# Fitting a minibinder to a putative repressor from Vitreoscilla

A protein surface that mixes nonpolar and charged side chains poses a double problem. A binder must fit closely enough to displace water from the nonpolar groups, yet offer a partner to any charge it buries. Here that surface belonged to a putative transcriptional repressor from Vitreoscilla, and the binder was a helical minibinder of 87 residues.

The target sequence, possibly one domain of the protein: MTTAINRAIEIAGSQAKLAKAIGKTKQTVHSYVKGYIQIAPSTALDIENVTGVSAADLVFEPLRKNRK

The starting binder: SNELLEIEIKETFSIEELEELFGRYIAVISPEALERYAKKKPELAKKWREAQRKILRTLAEPPSPDVKKLVKDLNELRKIFKKLISS

Predicted complex (target, then binder):
Amino acid sequence: MTTAINRAIEIAGSQAKLAKAIGKTKQTVHSYVKGYIQIAPSTALDIENVTGVSAADLVFEPLRKNRK
Amino acid sequence: SNELLEIEIKETFSIEELEELFGRYIAVISPEALERYAKKKPELAKKWREAQRKILRTLAEPPSPDVKKLVKDLNELRKIFKKLISS
Repeated sequence: MTTAINRAIEIAGSQAKLAKAIGKTKQTVHSYVKGYIQIAPSTALDIENVTGVSAADLVFEPLRKNRK
Repeated sequence: SNELLEIEIKETFSIEELEELFGRYIAVISPEALERYAKKKPELAKKWREAQRKILRTLAEPPSPDVKKLVKDLNELRKIFKKLISS
């Protein structure tokens, strides 16, 4: 199963294309992919507007805790 | 343990604290589990997604999130969560 950020990149065409569409650098998008930084809520909404990928998945999927 | 009850809203939170709190406690339902709930309870799963998006919009509001609005949004999400996980 692919992550939400990788689905967004696939739809946009590349990390560089997604970055340009949301006003970020390619390096920032790479950091999202690696999990080095969290996607801010406003950025997640921008990604959803461009790609249709759920902003909630972009923000919360990496933070998910398995309770049981 | 009552992890949902551990989300007691103090009067002030930084934006980073609110994002971490919501991310750690709100994202307990995986996308796969939500799809399973959506097959059995489609309107409730839709409300879950809408409630999550509402929280994101509140967190993104300039100049800073309204803490009272966030508390309301979180309590609504918690109610939906309890309904989703009940049989």

Every structure and every change in binding described here was predicted, not measured. Each mutant was compared with the working design, meaning the best binder up to that point. At the outset this was the starting sequence, which could not be placed reliably on the target.

## Binder helices 2 and 4

For binding to the target, F22M in helix 2 was predicted to be roughly neutral. The substitution exchanged an aromatic ring for a flexible thioether chain, keeping the position nonpolar. Neither version had a well-defined place on the target, so there were no contacts to compare, and binder Phe22 was retained.

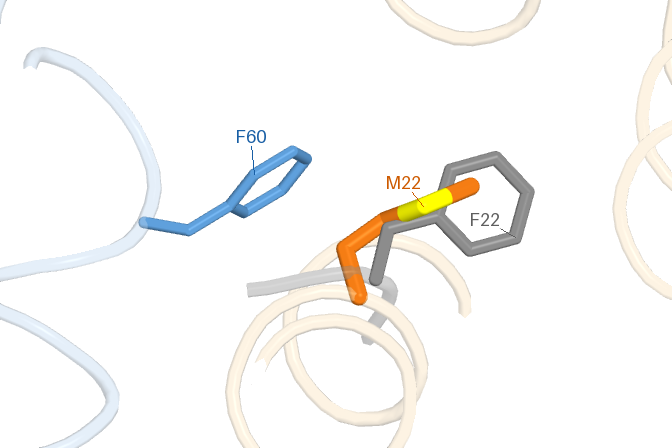
The F22M site is shown with target Phe60, with the old side chain in gray, the new one in orange and the target in blue. Here and below, any dashes link polar atoms that lie close in one sampled model; the description keeps to bonds found in a majority of the models.

A60F in helix 4, when compared with the working design, produced looser predicted binding. A methyl group had become a bulky benzyl group, but with both complexes uncertain, no contact could account for the loss. Binder Ala60 stayed.

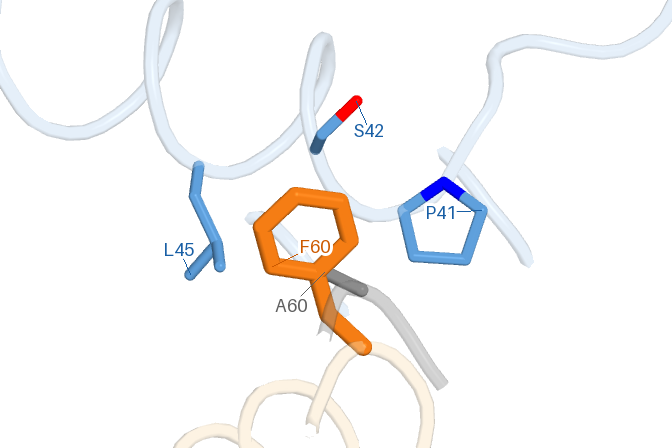
The A60F site is shown with target Pro41, Ser42 and Leu45.

The E19T mutant showed greatly improved binding in the prediction. The binder now took a definite position, with its Thr19, in helix 2, resting against target Phe60. Threonine is short, uncharged and carries a methyl group, so it plausibly suited an aromatic neighbor better than glutamate, whose carboxylate is costly to strip of water. This mutant became the working design.

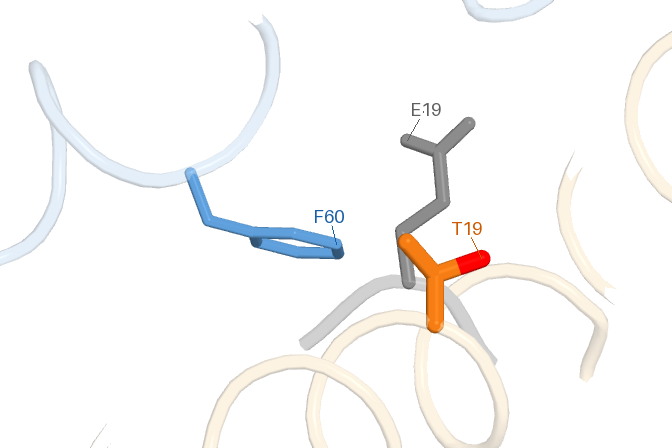
E19T is shown beside target Phe60, with the old binder laid onto the new pose.

## Helix 4 opposite target Leu45 and Glu48

With L56K, predicted affinity fell sharply relative to the working design. Binder Leu56 had nestled against target Leu45, Ala55 and Ala56, whereas the lysine mutant had no reliable binding mode. Those nonpolar side chains offered nothing to balance a buried positive charge, which probably explained the loss. Leucine was kept.

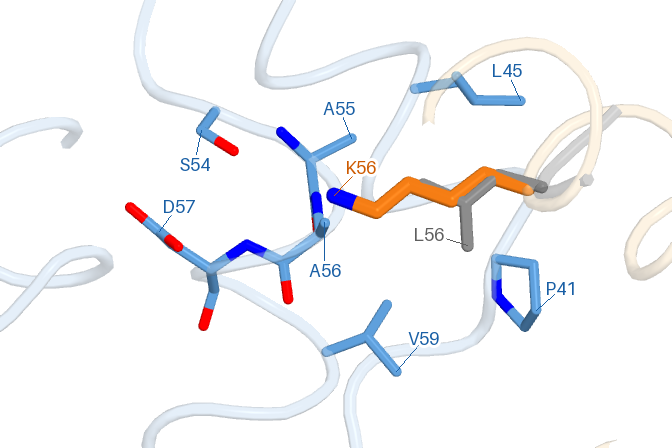
L56K is laid onto the earlier design's pose, among target residues including Pro41, Leu45, Ala55, Ala56 and Val59.

Relative to the working design, R53W seemed to strongly disfavor formation of the modelled complex. Binder Arg53 had lain against target Glu48 and formed a salt bridge with it. With tryptophan, the binder's position became uncertain, perhaps because a large neutral ring could not replace that charge pairing. The substitution was discarded.

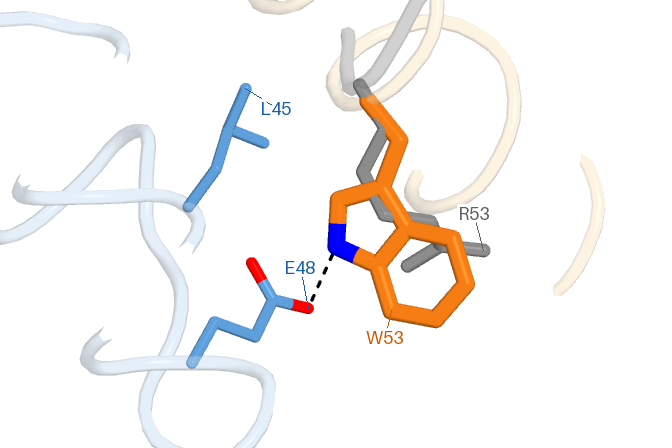
The R53W site is shown with target Leu45 and Glu48.

## The nonpolar surfaces around target Phe60 and Leu45

G23L in helix 2 was predicted to be highly detrimental to binding. Binder Gly23 had only grazed target Phe60, and the leucine mutant could not be placed with any certainty. Glycine lets a helix approach its partner very closely, so the light contact may have reflected a lack of room for a side chain. Glycine stayed.

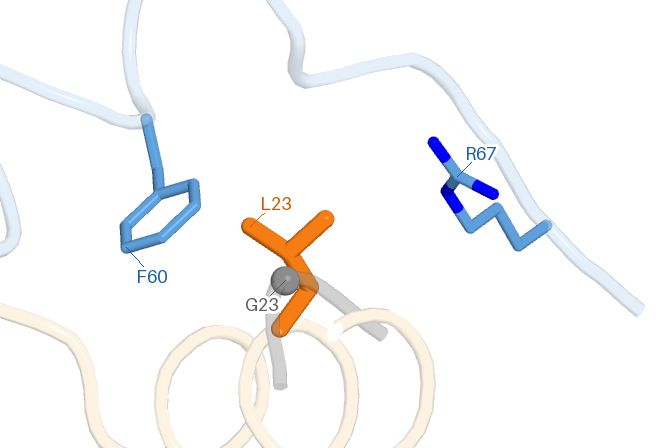
The G23L site is shown with target Phe60 and Arg67.

L56Y in helix 4 produced far looser predicted binding than the working design. Where binder Leu56 had met target Leu45, Ala55 and Ala56, tyrosine left no dependable interface. Its rigid ring and polar hydroxyl probably fitted this aliphatic patch poorly, suggesting that being uncharged was not enough. Leucine was again retained.

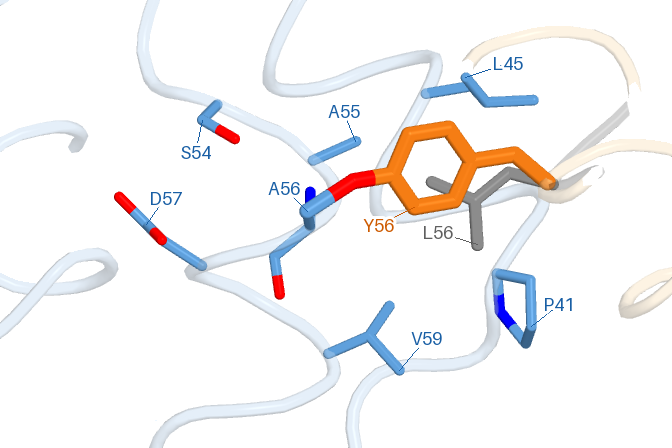
The L56Y site is shown among target residues including Pro41, Leu45, Ala55, Ala56 and Val59.

The G23E mutant showed greatly reduced binding in the prediction. Binder Glu23 pressed against target Phe60, which glycine had merely brushed. Binder Ile26 also gained contact with that ring, while binder Ala27 lost contact with target Arg64. The added packing presumably did not repay the cost of fitting a larger, charged group into the space, and the mutant was set aside.

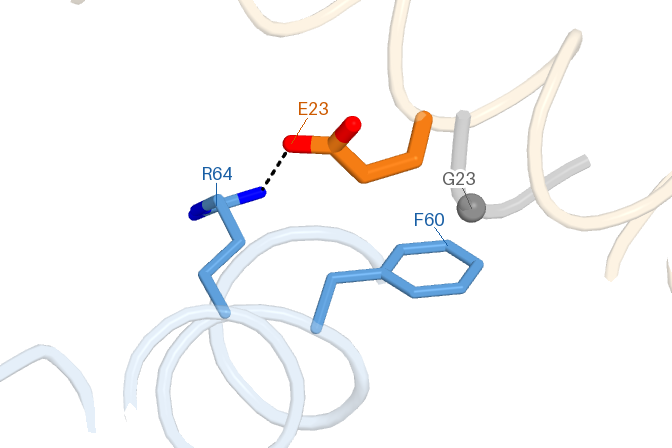
The G23E site is shown with target Phe60 and Arg64.

With F22Y, computed affinity dropped far below that of the working design. Binder Phe22, in helix 2, had leaned on target Phe60, but a single added hydroxyl left the complex ill-defined. That group may have been crowded, or buried without a hydrogen-bond partner. Phenylalanine was kept.

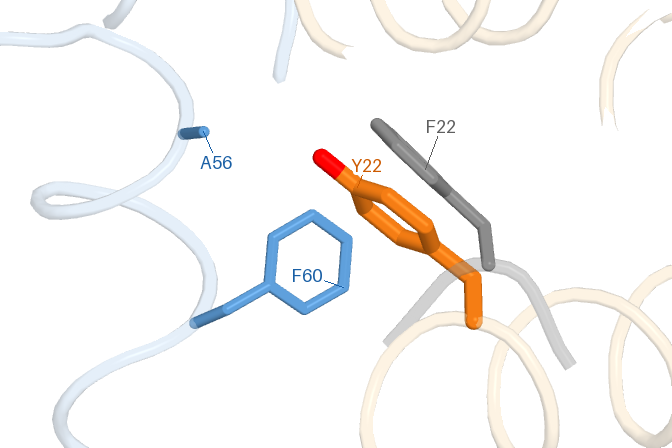
The F22Y site is shown with target Ala56 and Phe60.

## Helix 2 beside target Arg64

Relative to the working design, I26N seemed to favor formation of the modelled complex. Binder Ile26 had made only glancing contact with target Phe60 and Arg64. Asparagine settled against the phenylalanine and made a backbone-mediated hydrogen bond with the arginine.

Other contacts shifted too. Binder Pro31, in helix 3, met target Asp57 and Arg64, while binder Thr19 parted from target Phe60 and binder Ala27 from target Arg64. The gain may therefore have come from a general reseating as much as from the new amide. I26N joined E19T in the working design.

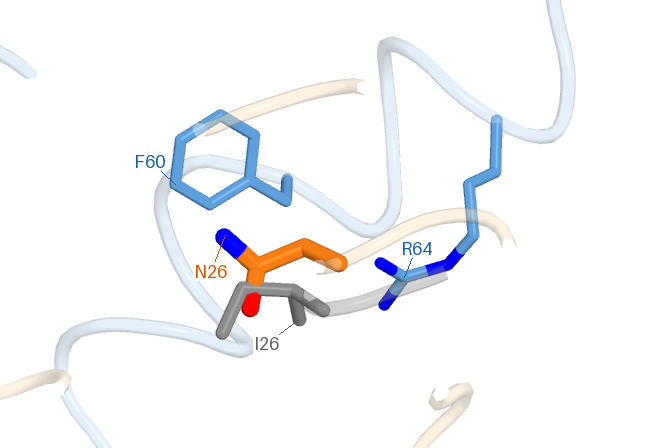
The I26N site is shown with target Phe60 and Arg64.

For binding to the target, N26Y was predicted to be about neutral. Tyrosine spread across target Ala56, Asp57, Phe60 and Glu61, and a hydrogen bond to target Asp57 replaced the one to Arg64. That target arginine gained a salt bridge with binder Glu32 but lost its contact with binder Pro31. Gains and losses apparently cancelled despite the wider footprint, and binder Asn26 remained.

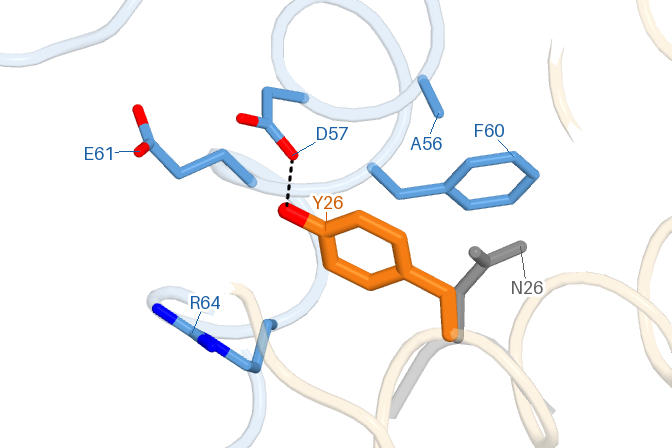
The N26Y site is shown with target Ala56, Asp57, Phe60, Glu61 and Arg64.

## Helix 4 and the patch around target Ala55

L56M, when compared with the working design, produced tighter predicted binding. Binder Leu56 by now touched target Pro41 as well as Leu45, Ala55 and Ala56. Methionine preserved these contacts and also reached target Val59. Its unbranched, flexible chain probably followed the nonpolar surface further, without lysine's charge or tyrosine's bulk.

Elsewhere, binder Thr19 regained target Phe60, binder Asn26 eased away from that ring, and binder Pro31 lost target Arg64. L56M was carried forward with E19T/I26N.

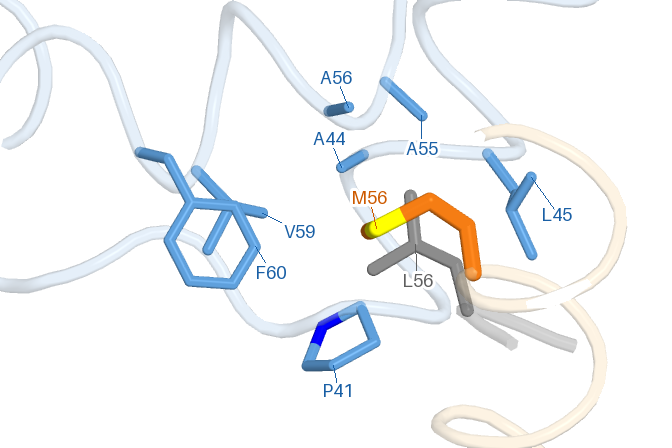
The L56M site is shown among target residues including Pro41, Leu45, Ala55, Ala56 and Val59.

## Helix 2 along target Phe60 and its neighbors

The N26V mutant showed essentially unchanged binding in the prediction. Binder Asn26 now only skimmed target Ala56, Phe60 and Arg64, whereas valine sat against the first two and made a backbone hydrogen bond to the arginine. Binder Phe22 gained target Ala56 and binder Leu59 gained target Phe60, but binder Pro31 lost target Asp57. Position 26 thus appeared to accept quite different side chains through compensating adjustments. Asparagine was kept.

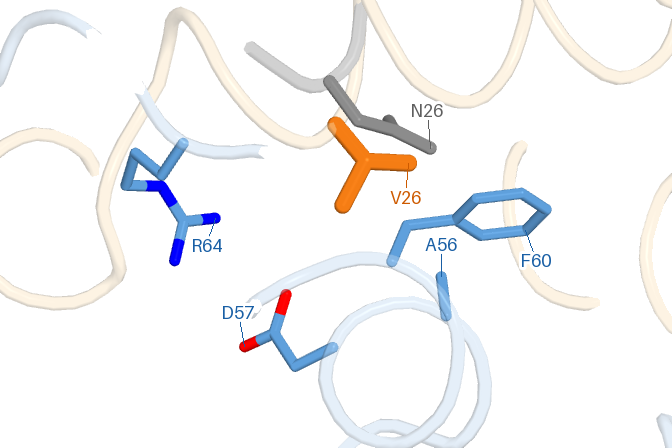
The N26V site is shown with target Ala56, Asp57, Phe60 and Arg64.

When G23E was made in the updated working design, predicted affinity again decreased steeply. In place of glycine's faint contact with target Phe60, glutamate lay against target Phe60 and Leu63 and formed a salt bridge with target Arg67. These contacts alone did not explain the loss. Because uncharged leucine had also fared badly here, side-chain size was a likelier common cause than charge. Binder Gly23 stayed.

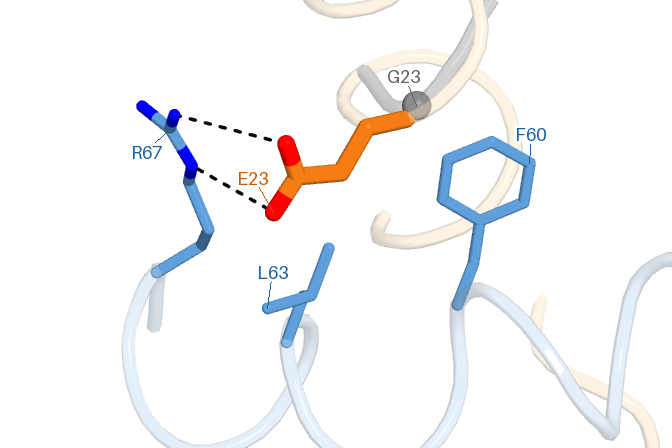
The G23E site is shown with target Phe60, Leu63 and Arg67.

## The face of helix 4 around binder Met56

Relative to the working design, R57I seemed to leave predicted complex formation largely unaffected. Both side chains rested on target Leu45. Binder Arg57 had probably contributed through the hydrocarbon part of its chain, a role that isoleucine could also fill. The working design did not change.

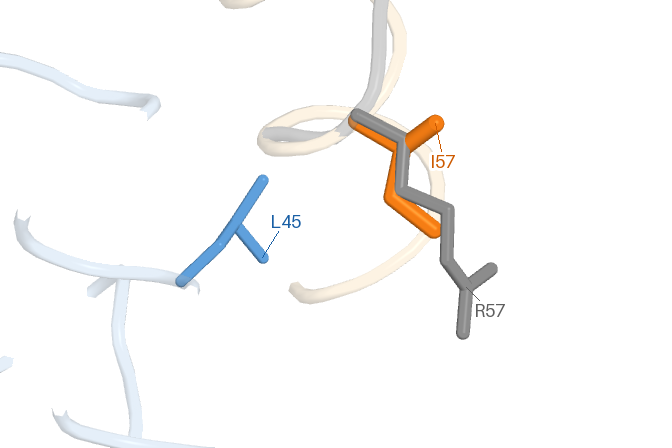
The R57I site is shown with target Leu45.

R49I was predicted to be strongly detrimental to binding. Binder Arg49 had made a hydrogen bond to target Ser54 and a salt bridge with target Asp57. Isoleucine made no lasting contact, and binder Pro31 also lost its hold on that aspartate. The exchange tolerated at binder position 57 was costly here, presumably because this arginine worked through its charged guanidinium group. Arginine was retained.

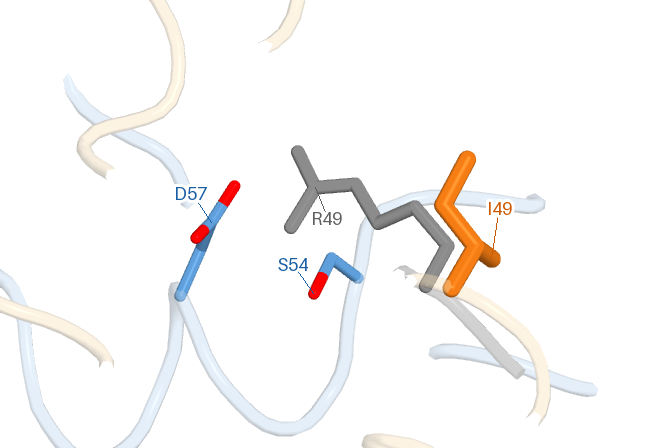
The R49I site is shown with target Ser54 and Asp57.

## Binder positions 26 and 60

N26P in helix 2 produced much looser predicted binding than the working design. Binder Asn26 had touched target Ala56, Phe60 and Arg64 only lightly, yet proline left the binder without a settled orientation. Proline lacks an amide hydrogen and restricts the backbone, so it may have distorted the helix at a position that had accepted tyrosine and valine. It was not adopted.

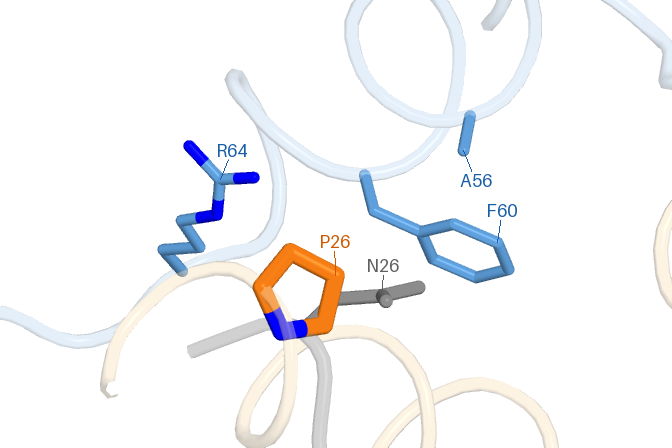
The N26P site is shown with target Ala56, Phe60 and Arg64.

The A60M mutant showed sharply reduced binding in the prediction. Binder Ala60, in helix 4, had fitted against target Pro41 and Ser42, and with methionine no reliable complex emerged. Together with the earlier loss from phenylalanine, this suggested that there was room only for a small side chain. Alanine was kept.

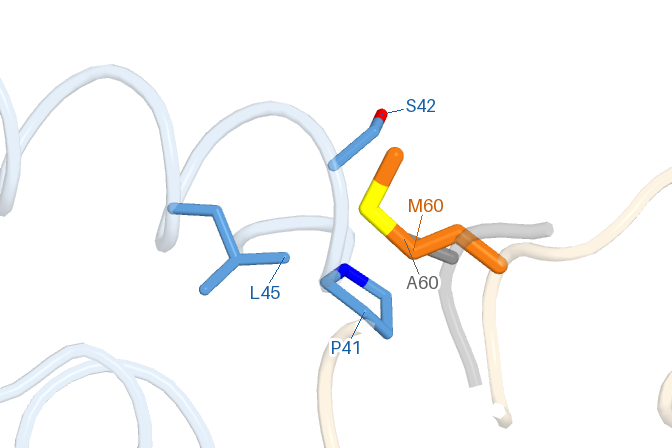
The A60M site is shown with target Pro41, Ser42 and Leu45.

## The assembled interface

The best design overall was E19T/I26N/L56M. It had a well-defined modelled interface and was predicted to bind far better than the starting binder.

Its sequence: SNELLEIEIKETFSIEELTELFGRYNAVISPEALERYAKKKPELAKKWREAQRKIMRTLAEPPSPDVKKLVKDLNELRKIFKKLISS

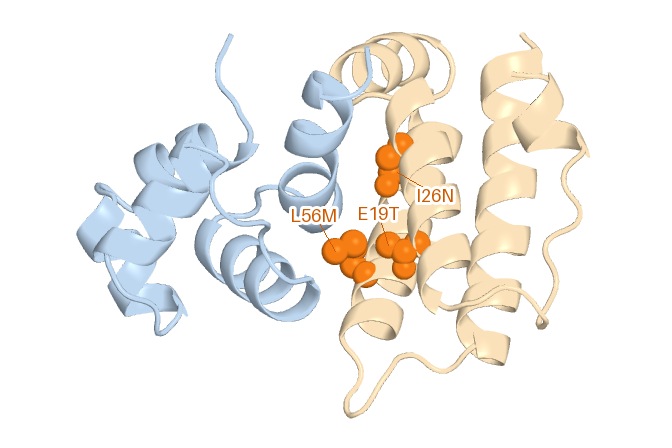
The whole final complex is shown with the target in pale blue, the binder in pale orange and the E19T/I26N/L56M side chains as orange spheres.

The predictions favored a nonpolar center on binder helix 4, supported by paired charges. Binder Met56 covered target Pro41, Leu45, Ala55, Ala56 and Val59, with binder Gln52, Arg57, Leu59 and a small Ala60 packed around it. Binder Arg49 and Arg53 supplied positive partners for target Asp57 and Glu48, respectively, and Pro31 of binder helix 3 also met the aspartate. On binder helix 2, the favored residues near target Phe60 were a short, neutral Thr19, a nonpolar Phe22 and a minimal Gly23.

Binder positions 26 and 57 allowed more freedom, with tyrosine or valine matching asparagine at the former and isoleucine matching arginine at the latter. For this target, the predictions favored avoiding glutamate at binder position 19, a ring hydroxyl at 22, added bulk at 23 or 60, proline at 26, a charge or a polar ring at 56, and nonpolar replacements for the salt-bridging arginines at 49 and 53.